An asparagine near the end of a helix reaches both chains of this antibody Fv, touching the VH loops and hydrogen bonding to the VL. It belongs to the target, an NADPH-dependent FMN reductase-like domain-containing protein. Every structure and binding effect here is inferred by computation, and none has been observed.

Target sequence: MKVIGIIGSPRKDGNTTYLMKRVLEVLDNNFETEMIFLKELDINPCEGCHSCVNKGNCIIEDDMQLIFEKLKKSSVILLSSPVYMGGTTSRLRIFMERTWHLRKGQLKNKIASYIVVGRRDLGVAVNEIEEYFSRIKALKLSGIIGYGFEKNDINKDHESLNNVARLSNQILNLYKTKNL

Starting Fv: VH: DVQLQESGPSLVKPSQTLSLTCSVTGDSVSSRSWSWIRKFPGNRLEYMGYVYQWGDIYYNPSLKSRISITRDTSKNQYYLDLNSVTTEDTATYYCANRANWYWGQGTLVTVSA VL: DIVLTQSPATLSVTPGNSVSLSCRASQSVYIQFHWYQQKSHESPRLLIKAADMRESGIPSRFSGSGSGTDFTLSINSVETEDFGMYFCQQADYLPPTFGGGTKLEIK

A model of the two together, with the target as the first chain:
């Protein structure tokens, strides 16, 4: 039973990273958890080459290759991003597009959710991530949206912190129902 | 195959610092969250604290002024220091991963004059 | 801190009979509720996590149930290897806390 948390934020101490850590802390009581900070990895955009159609895997040899195996072995996938210019970060966008070859059922029925933090107008970023989850055929749970203006603002957002417990419990309950 | 082994003194004098080491094999100390748990005479268990895989630390408030948990990734070890011990700190001390799937064998530490 | 009260403190049973061990929390917990077995001179072993999820390798005669403040560990047809201490734990609220234990012994 594995949970993988993907951090699209460039900041290790930012609001989205803080919320991801809190969710993973709760889930770590029942799951093997791993947090992946995309900024620390050598990941490159999709080149649109379509070599994966014939080969069944992306041919670009970078750190995404390890992430593909971790995704396939996970039971739960959590994506997180601040809102940059109305959408997710470019790094999270790269992650999503590089997993295009995994849309064929390799991630089907995994539990998936999101953590999105910004000042306002978070819906475009949330919709982008939810569309990705539909494309990989995951079981989607409503995630956490948080409103933060500056570093550490999320500590004062009691609703987003209460949603840590809610999301964590929903993940565990859905996992239990799936494995009955 | 993850294995945990506690090491350190079995006897500590009151007012001294109790220092224990947990040696981890079969996994990196930085890839998981790790805890210290103790069992008192009379079967009472206490969760002392833990270090998360990303380095953040939690201490039980009952111990907060006396406890320190650290780790050394180059030695693949993590540590417990408990300051200003009394006879009431006599217990079997366990290291474990935070999810409590893996436990060390435990080490009895007696605090006496 | 959340106090977990286990009852009974000692439970004497003849092998082959079934038993239930109770754990009551001082306030409602969500789902991070676990059961451990500890035999003499051994480390604790996780039996049940999340109230009712049996850990890999644990015999099917062990089962967990309950929610809120009241949790139960059931052992159907107790075997001689099952004698020892049983502890409940909550991990929804910090600090994580354990119950005082129930000793399961041969009658």
């Amino acid at each position: 039973m594995k949970v993988i948390g993907i951090i699209g934020s460039p900041r290790k101490d930012g609001n989205t990273t803080y919320l991801m850590k809190r969710v993973l802390e709760v889930l770590d009581n029942n799951f093997e958890t791993e947090m992946i900070f995309l900024k620390e990895l050598d990941i490159n955009p999709c080149e649109g080459c379509h070599s994966c159609v014939n080969k069944g895997n992306c041919i670009i040899e970078d750190d995404m290759q390890l992430i593909f195996e971790k995704l396939k072995k996970s039971s739960v996938i959590l994506l997180s991003s601040p809102v940059y210019m109305g959408g997710t970060t470019s790094r999270l966008r790269i992650f999503m597009e590089r997993t295009w070859h995994l849309r064929k059922g390799q991630l089907k029925n995994k539990i998936a959710s999101y953590i999105v933090v910004g000042r306002r107008d978070l819906g475009v970023a949330v919709n982008e991530i939810e569309e990705y989850f539909s494309r990989i055929k995951a079981l989607k749970l409503s995630g956490i949206i948080g409103y933060g203006f500056e570093k550490n603002d999320i500590n004062k957002d009691h609703e987003s912190l209460n949603n840590v417990a809610r999301l964590s419990n929903q993940i565990l309950n859905l996992y239990k129902t799936k494995n009955l | 195959d993850v294995q945990l082994q506690e090491s350190g003194p079995s006897l500590v004098k009151p007012s001294q610092t109790l220092s224990l080491t947990c040696s981890v094999t079969g996994d990196s100390v930085s890839s998981r969250s790790w805890s210290w748990i103790r069992k008192f005479p009379g079967n009472r268990l206490e969760y002392m604290g833990y270090v998360y895989q990303w380095g953040d630390i939690y201490y039980n408030p009952s111990l907060k002024s006396r406890i320190s948990i650290t780790r050394d990734t180059s030695k693949n070890q993590y540590y417990l220091d408990l300051n200003s011990v009394t006879t009431e700190d006599t217990a079997t001390y366990y290291c474990a991963n935070r999810a409590n799937w893996y436990w060390g064998q435990g080490t009895l530490v007696t605090v006496s004059a | 801190d959340i106090v977990l009260t286990q009852s009974p403190a000692t439970l004497s049973v003849t092998p082959g009979n079934s038993v239930s061990l109770s754990c009551r929390a001082s306030q409602s917990v969500y789902i991070q509720f676990h059961w451990y077995q500890q035999k003499s001179h051994e480390s604790p072993r996780l039996l049940i996590k999340a109230a009712d999820m049996r850990e890999s390798g644990i015999p099917s005669r062990f089962s967990g149930s309950g929610s809120g403040t009241d949790f139960t560990l059931s052992i159907n047809s107790v075997e001689t290897e099952d004698f020892g201490m049983y502890f409940c734990q909550q991990a929804d609220y910090l600090p994580p806390t354990f119950g005082g234990g129930t000793k399961l012994e041969i009658k």

Numbering is sequential along each chain, and residues without a VH or VL label belong to the target. That asparagine is Asn29. The VH covers the charged stretch around it (Lys21, Glu25, Asp28 and Glu32), while the VL lies against a second helix bearing Asn169, Leu172 and Lys176. Each round is compared with the best design so far, initially the starting Fv.

Round 1 changes VH Asp56 to Lys, and predicted binding is weaker. The aspartate in CDR-H2 forms a salt bridge with Lys21, despite sitting near the like-charged Glu25. Lysine could repel Lys21, though the variant has no reliable pose to check.

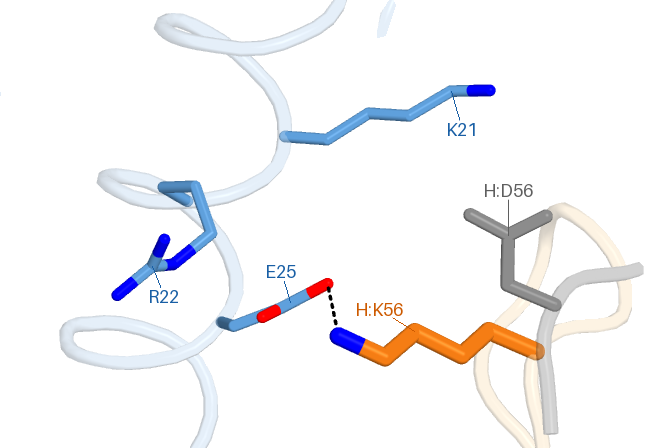
VH Asp56 to Lys near Lys21, Arg22 and Glu25, with the old side chain gray, the new one orange and target residues blue. The close-ups each come from a single predicted structure, whose polar contacts are dashed; the text goes by what most predictions agree on, which may be fewer bonds.

In round 2, VH Trp54 to Tyr leaves predicted affinity about the same. Tryptophan lies against Lys21, Leu24, Glu25 and Met35. Tyrosine keeps only Met35 but hydrogen bonds to its backbone, and new contacts, including VH Tyr50 with Glu25, may make up the difference. Trp54 stays.

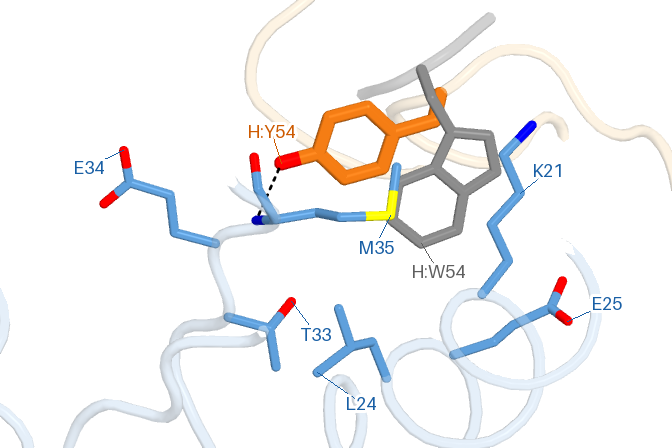
VH Trp54 to Tyr, with Lys21, Leu24, Glu25 and Met35.

Round 3 tries VH Asp56 to Gln, and predicted affinity decreases. The pose is uncertain, but a neutral amide cannot form the Lys21 salt bridge, suggesting that this pairing outweighs any repulsion from Glu25.

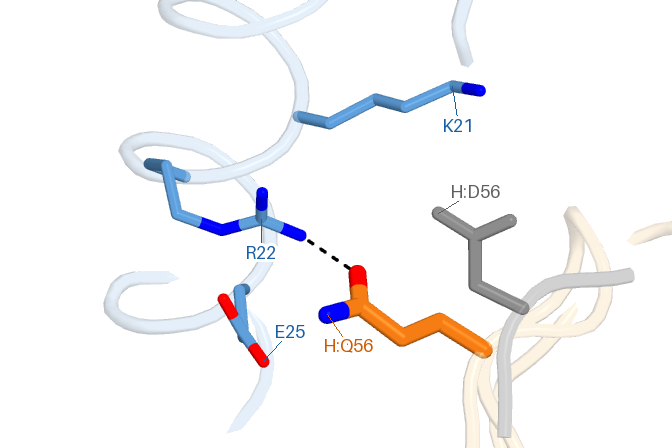
VH Asp56 to Gln beside Lys21, Arg22 and Glu25.

With VH Trp101 to Gly in round 4, predicted binding is essentially unchanged. This CDR-H3 ring rests on Asn30, Phe31 and Glu32, whereas glycine makes no lasting contact, so that packing seems dispensable. The edit is not kept.

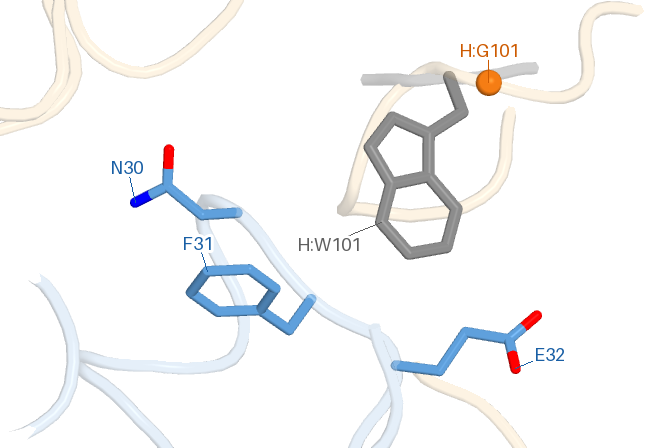
VH Trp101 to Gly, with Asn30, Phe31 and Glu32.

VH Trp54 to Lys, in round 5, makes predicted binding much weaker. No dependable pose emerges. Unlike tyrosine, lysine offers no flat face for the Leu24 and Met35 patch, and it would bring positive charge near Lys21.

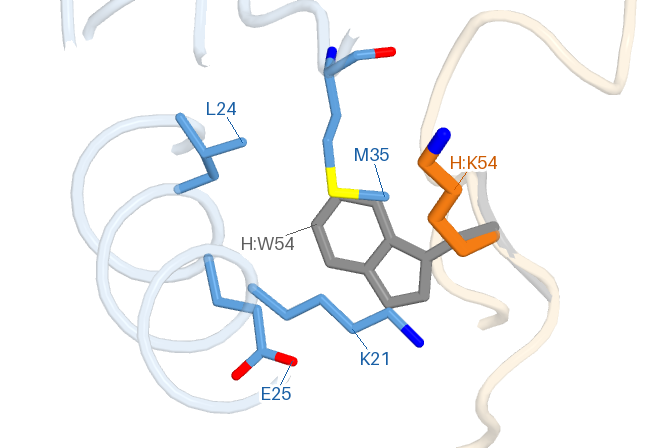
VH Trp54 to Lys, overlaid on the earlier pose, with Lys21, Leu24, Glu25 and Met35.

Round 6 swaps VH Arg32 to Lys, and predicted affinity decreases. The CDR-H1 arginine both lies against Glu32 and pairs with its charge. Lysine is also positive, so arginine's reach or broad guanidinium group may matter, although the new pose is unresolved.

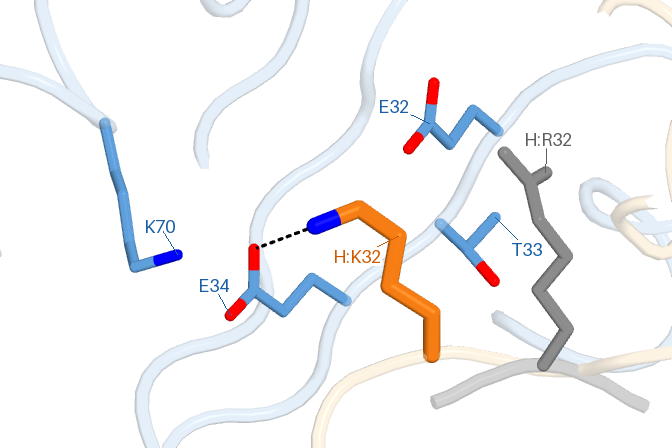
VH Arg32 to Lys near Glu32, Thr33 and Glu34.

Round 7 combines VH Tyr52 to Glu, VH Arg98 to Tyr and VL Ala50 to Ser, giving weaker predicted binding. Originally VH Tyr52 hydrogen bonds to Glu25, VH Arg98 engages Asp28 and the Glu25 backbone, and VL Ala50 touches Leu172 and Lys176. Placing an acid near Glu25 and removing the partner of Asp28 are both plausible costs, but the pose is unclear and no edit is isolated.

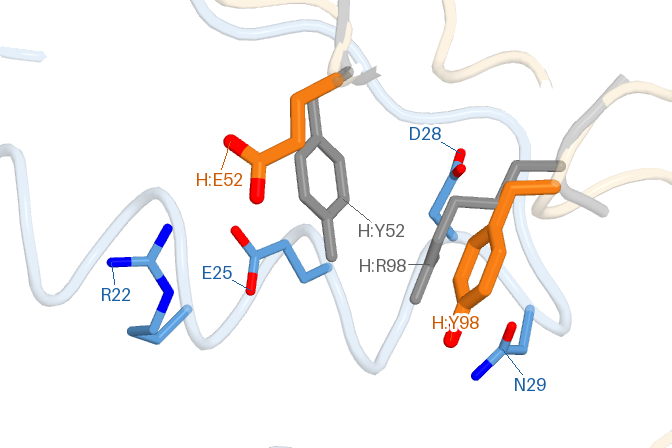
VH Arg98 to Tyr and VH Tyr52 to Glu, overlaid on the earlier pose, with Glu25, Asp28 and Asn29.

In round 8, VH Ser33 to Lys decreases predicted affinity. The serine only grazes Asp28, which might seem to invite a positive charge. Perhaps lysine is too long for the space, but with no trustworthy pose the cause remains open.

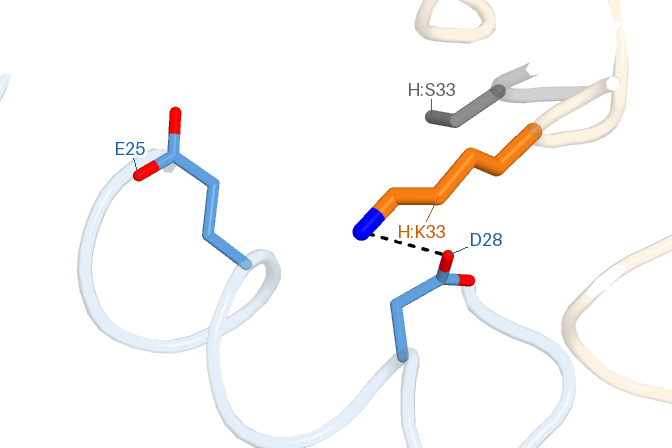
VH Ser33 to Lys beside Glu25 and Asp28.

Round 9 takes VH Asp56 to Trp, and predicted binding is weaker. The model cannot place this variant with confidence. Positive, neutral and aromatic replacements all remove the acid facing Lys21, the simplest shared explanation.

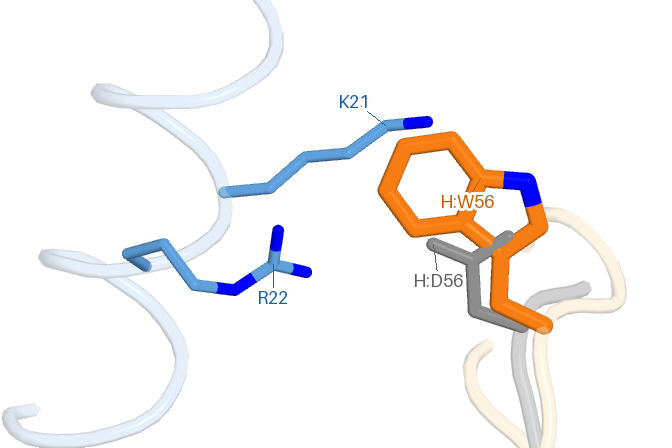
VH Asp56 to Trp, overlaid on the earlier pose, with Lys21 and Arg22.

With VH Tyr52 to Trp in round 10, predicted affinity decreases. Tyrosine sits against Glu25 and hydrogen bonds to it. The bulkier indole probably cannot reproduce that geometry, though its placement is uncertain.

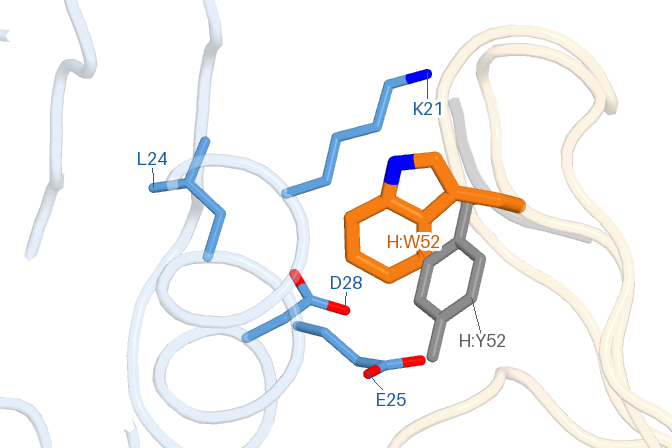
VH Tyr52 to Trp among Lys21, Leu24, Glu25 and Asp28.

Round 11 tests VH Tyr52 to His, and predicted binding is much weaker, again without a settled pose. Since both larger and smaller rings fare worse, Glu25 may need tyrosine's particular reach and hydroxyl.

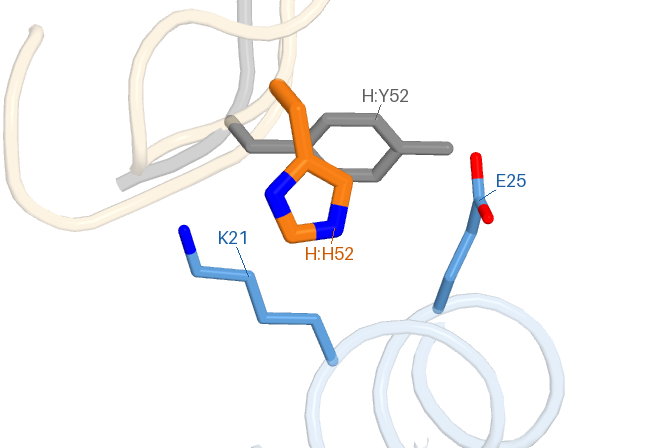
VH Tyr52 to His near Lys21 and Glu25.

In round 12, VH Ala99 to Pro increases predicted affinity greatly. Alanine brushes Asp28 and Asn29, and proline adds only a light touch on Asn30. Elsewhere, VH Gln53 gains a hydrogen bond to Thr33, VL Tyr30 reaches Ala165 and the VL Ile31 backbone bonds to Asn169, while VH Trp101 leaves Phe31. Proline restricts the backbone, so it may shape CDR-H3 in a way that seats both chains better. This becomes the best design so far.

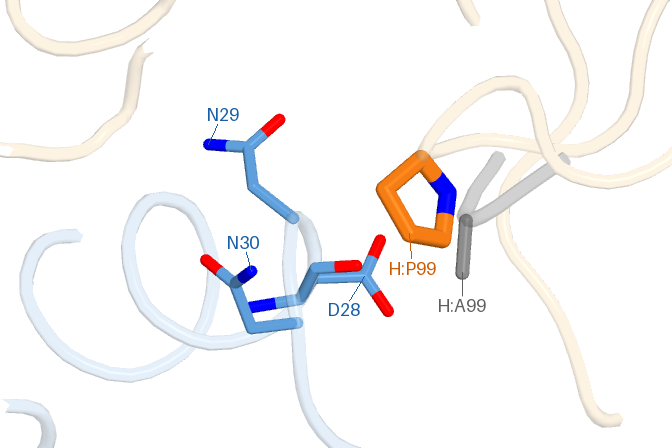
VH Ala99 to Pro, with Asp28, Asn29 and Asn30.

Round 13 changes VL Asp92 to Gln, and predicted binding is much stronger. Both side chains hydrogen bond to Asn169 from CDR-L3, but the longer glutamine also lies against Ala165, where a neutral group probably suits better than a charge. VL Gln32 gains a bond to Asn169 too, although VH Arg98 loses its links to the Asp28 charge and the Glu25 backbone. The edit is carried forward.

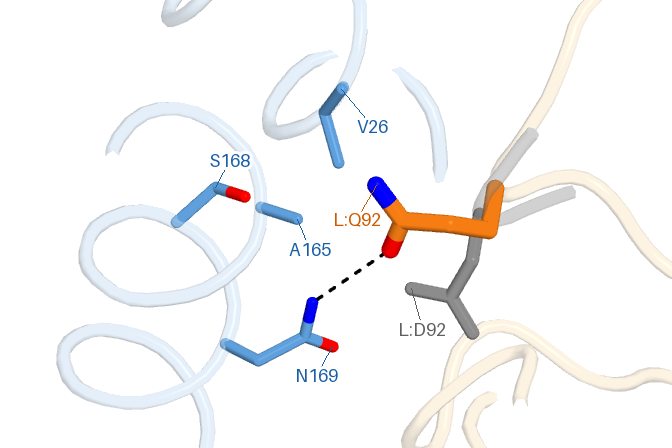
VL Asp92 to Gln beside Val26, Ala165, Ser168 and Asn169.

VL Ala91 to Tyr, in round 14, decreases predicted affinity. The alanine backbone hydrogen bonds to Asn29. Tyrosine instead presses against Asn29 and bonds to Asn30, while VL Gln32 loses its own Asn29 bond and VL Tyr30 leaves Ala165. The ring may crowd a polar network that already fits.

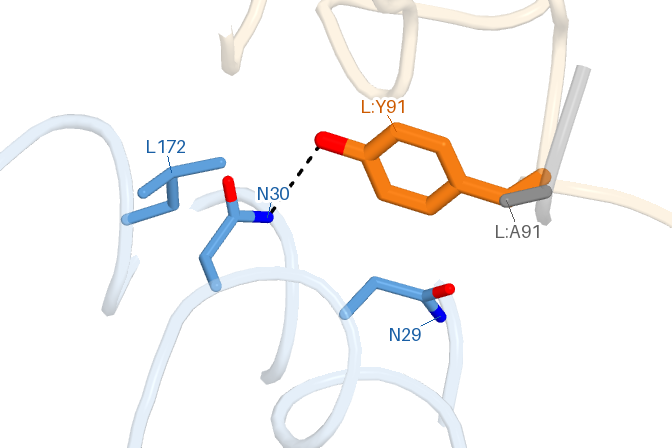
VL Ala91 to Tyr, with Asn29, Asn30 and Leu172.

Round 15 brings together VH Pro99 to Ala, VL Gln32 to Phe and VL Gln92 to Ile, and predicted binding is much weaker. Phenylalanine and isoleucine find packing around Val26 and the second helix, but the glutamines' hydrogen bonds to Asn29, Asn30 and Asn169 vanish. Alanine touches only Asn29, where proline by now covers Asn30, Phe31 and Glu32. Nonpolar packing seems a poor trade here, though reversing the proline could also account for the loss.

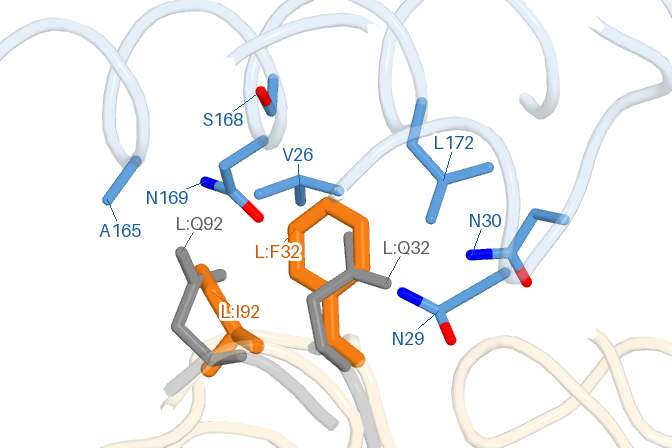
VL Gln32 to Phe and VL Gln92 to Ile, with Val26, Asn29, Asn30, Ala165 and Asn169.

Round 16 applies VH Arg98 to Lys, VH Asn100 to Gly and VL Gln32 to Leu, and predicted affinity decreases sharply. Lysine keeps arginine's contacts with Asp28 and Asn29, and neither residue at VH 100 holds a steady contact. Leucine touches Val26 and Leu172 but cannot hydrogen bond to the asparagines. That echoes round 15, although glycine might also loosen CDR-H3, and VH Pro99 slips off Asn30 and Phe31.

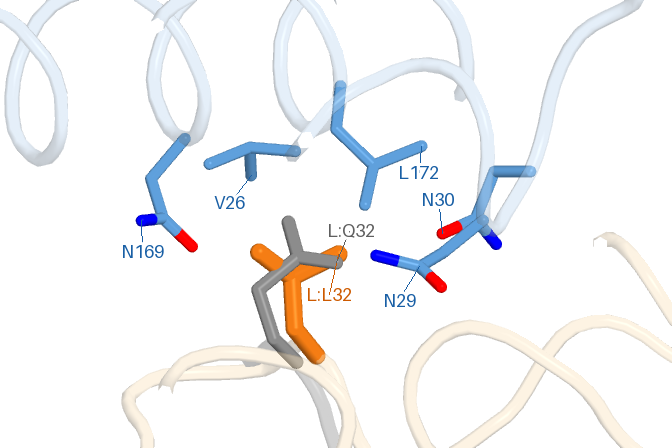
VL Gln32 to Leu among Val26, Asn29, Asn30, Asn169 and Leu172.

Round 17 joins VH Gln53 to Thr, VH Trp101 to Glu and VL Pro96 to Leu, and predicted binding is stronger. Threonine keeps the hydrogen bond to the Thr33 backbone while dropping the one to its side chain. Glutamate gives up tryptophan's current contacts with Asn29 and sits near the like-charged Glu32. Leucine reaches Asn29, which proline did not steadily touch, and VH Arg98 regains its Asp28 salt bridge. These gains may outweigh the repulsion, but no single edit can take the credit. All three are kept.

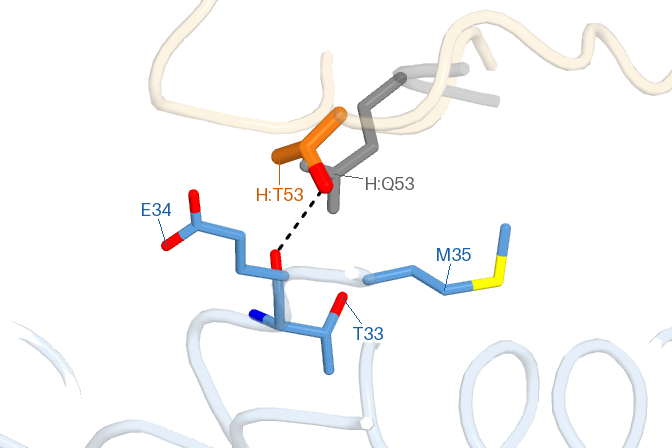
VH Gln53 to Thr beside Thr33, Glu34 and Met35.

The best design overall therefore carries VH Thr53, Pro99 and Glu101 with VL Gln92 and Leu96. Its modelled interface is confident, and its predicted binding is much stronger than at the start.

Final Fv: VH: DVQLQESGPSLVKPSQTLSLTCSVTGDSVSSRSWSWIRKFPGNRLEYMGYVYTWGDIYYNPSLKSRISITRDTSKNQYYLDLNSVTTEDTATYYCANRPNEYWGQGTLVTVSA VL: DIVLTQSPATLSVTPGNSVSLSCRASQSVYIQFHWYQQKSHESPRLLIKAADMRESGIPSRFSGSGSGTDFTLSINSVETEDFGMYFCQQAQYLPLTFGGGTKLEIK

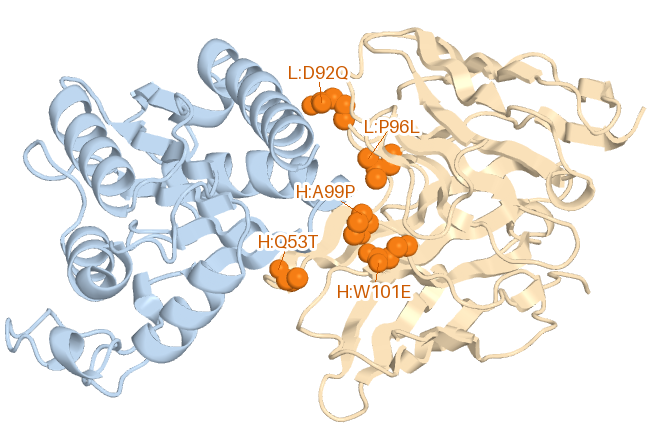
The whole final complex, with the target pale blue, the binder pale orange and side chains that differ from the start as orange spheres.

For this target, the predictions favor specific partners along the charged stretch: an acid at VH 56 for Lys21, tyrosine at VH 52 for Glu25, arginine at VH 32 for Glu32, and an aromatic ring at VH 54 over Met35. Arginine at VH 98 pairs with Asp28, though it is never tested alone. Around Asn29, they favor proline at VH 99 and small residues at VH 33 and VL 91, while VH 101 does not need its ring. Asn169 appears best served by neutral amides, with glutamine at VL 92 and, on less direct evidence, at VL 32.

The predictions argue against removing the acid opposite Lys21, replacing the VH 54 ring with lysine, or crowding Asn29 with a bulky VL 91. They also suggest caution about trading hydrogen bonds to the asparagines for hydrophobic contact.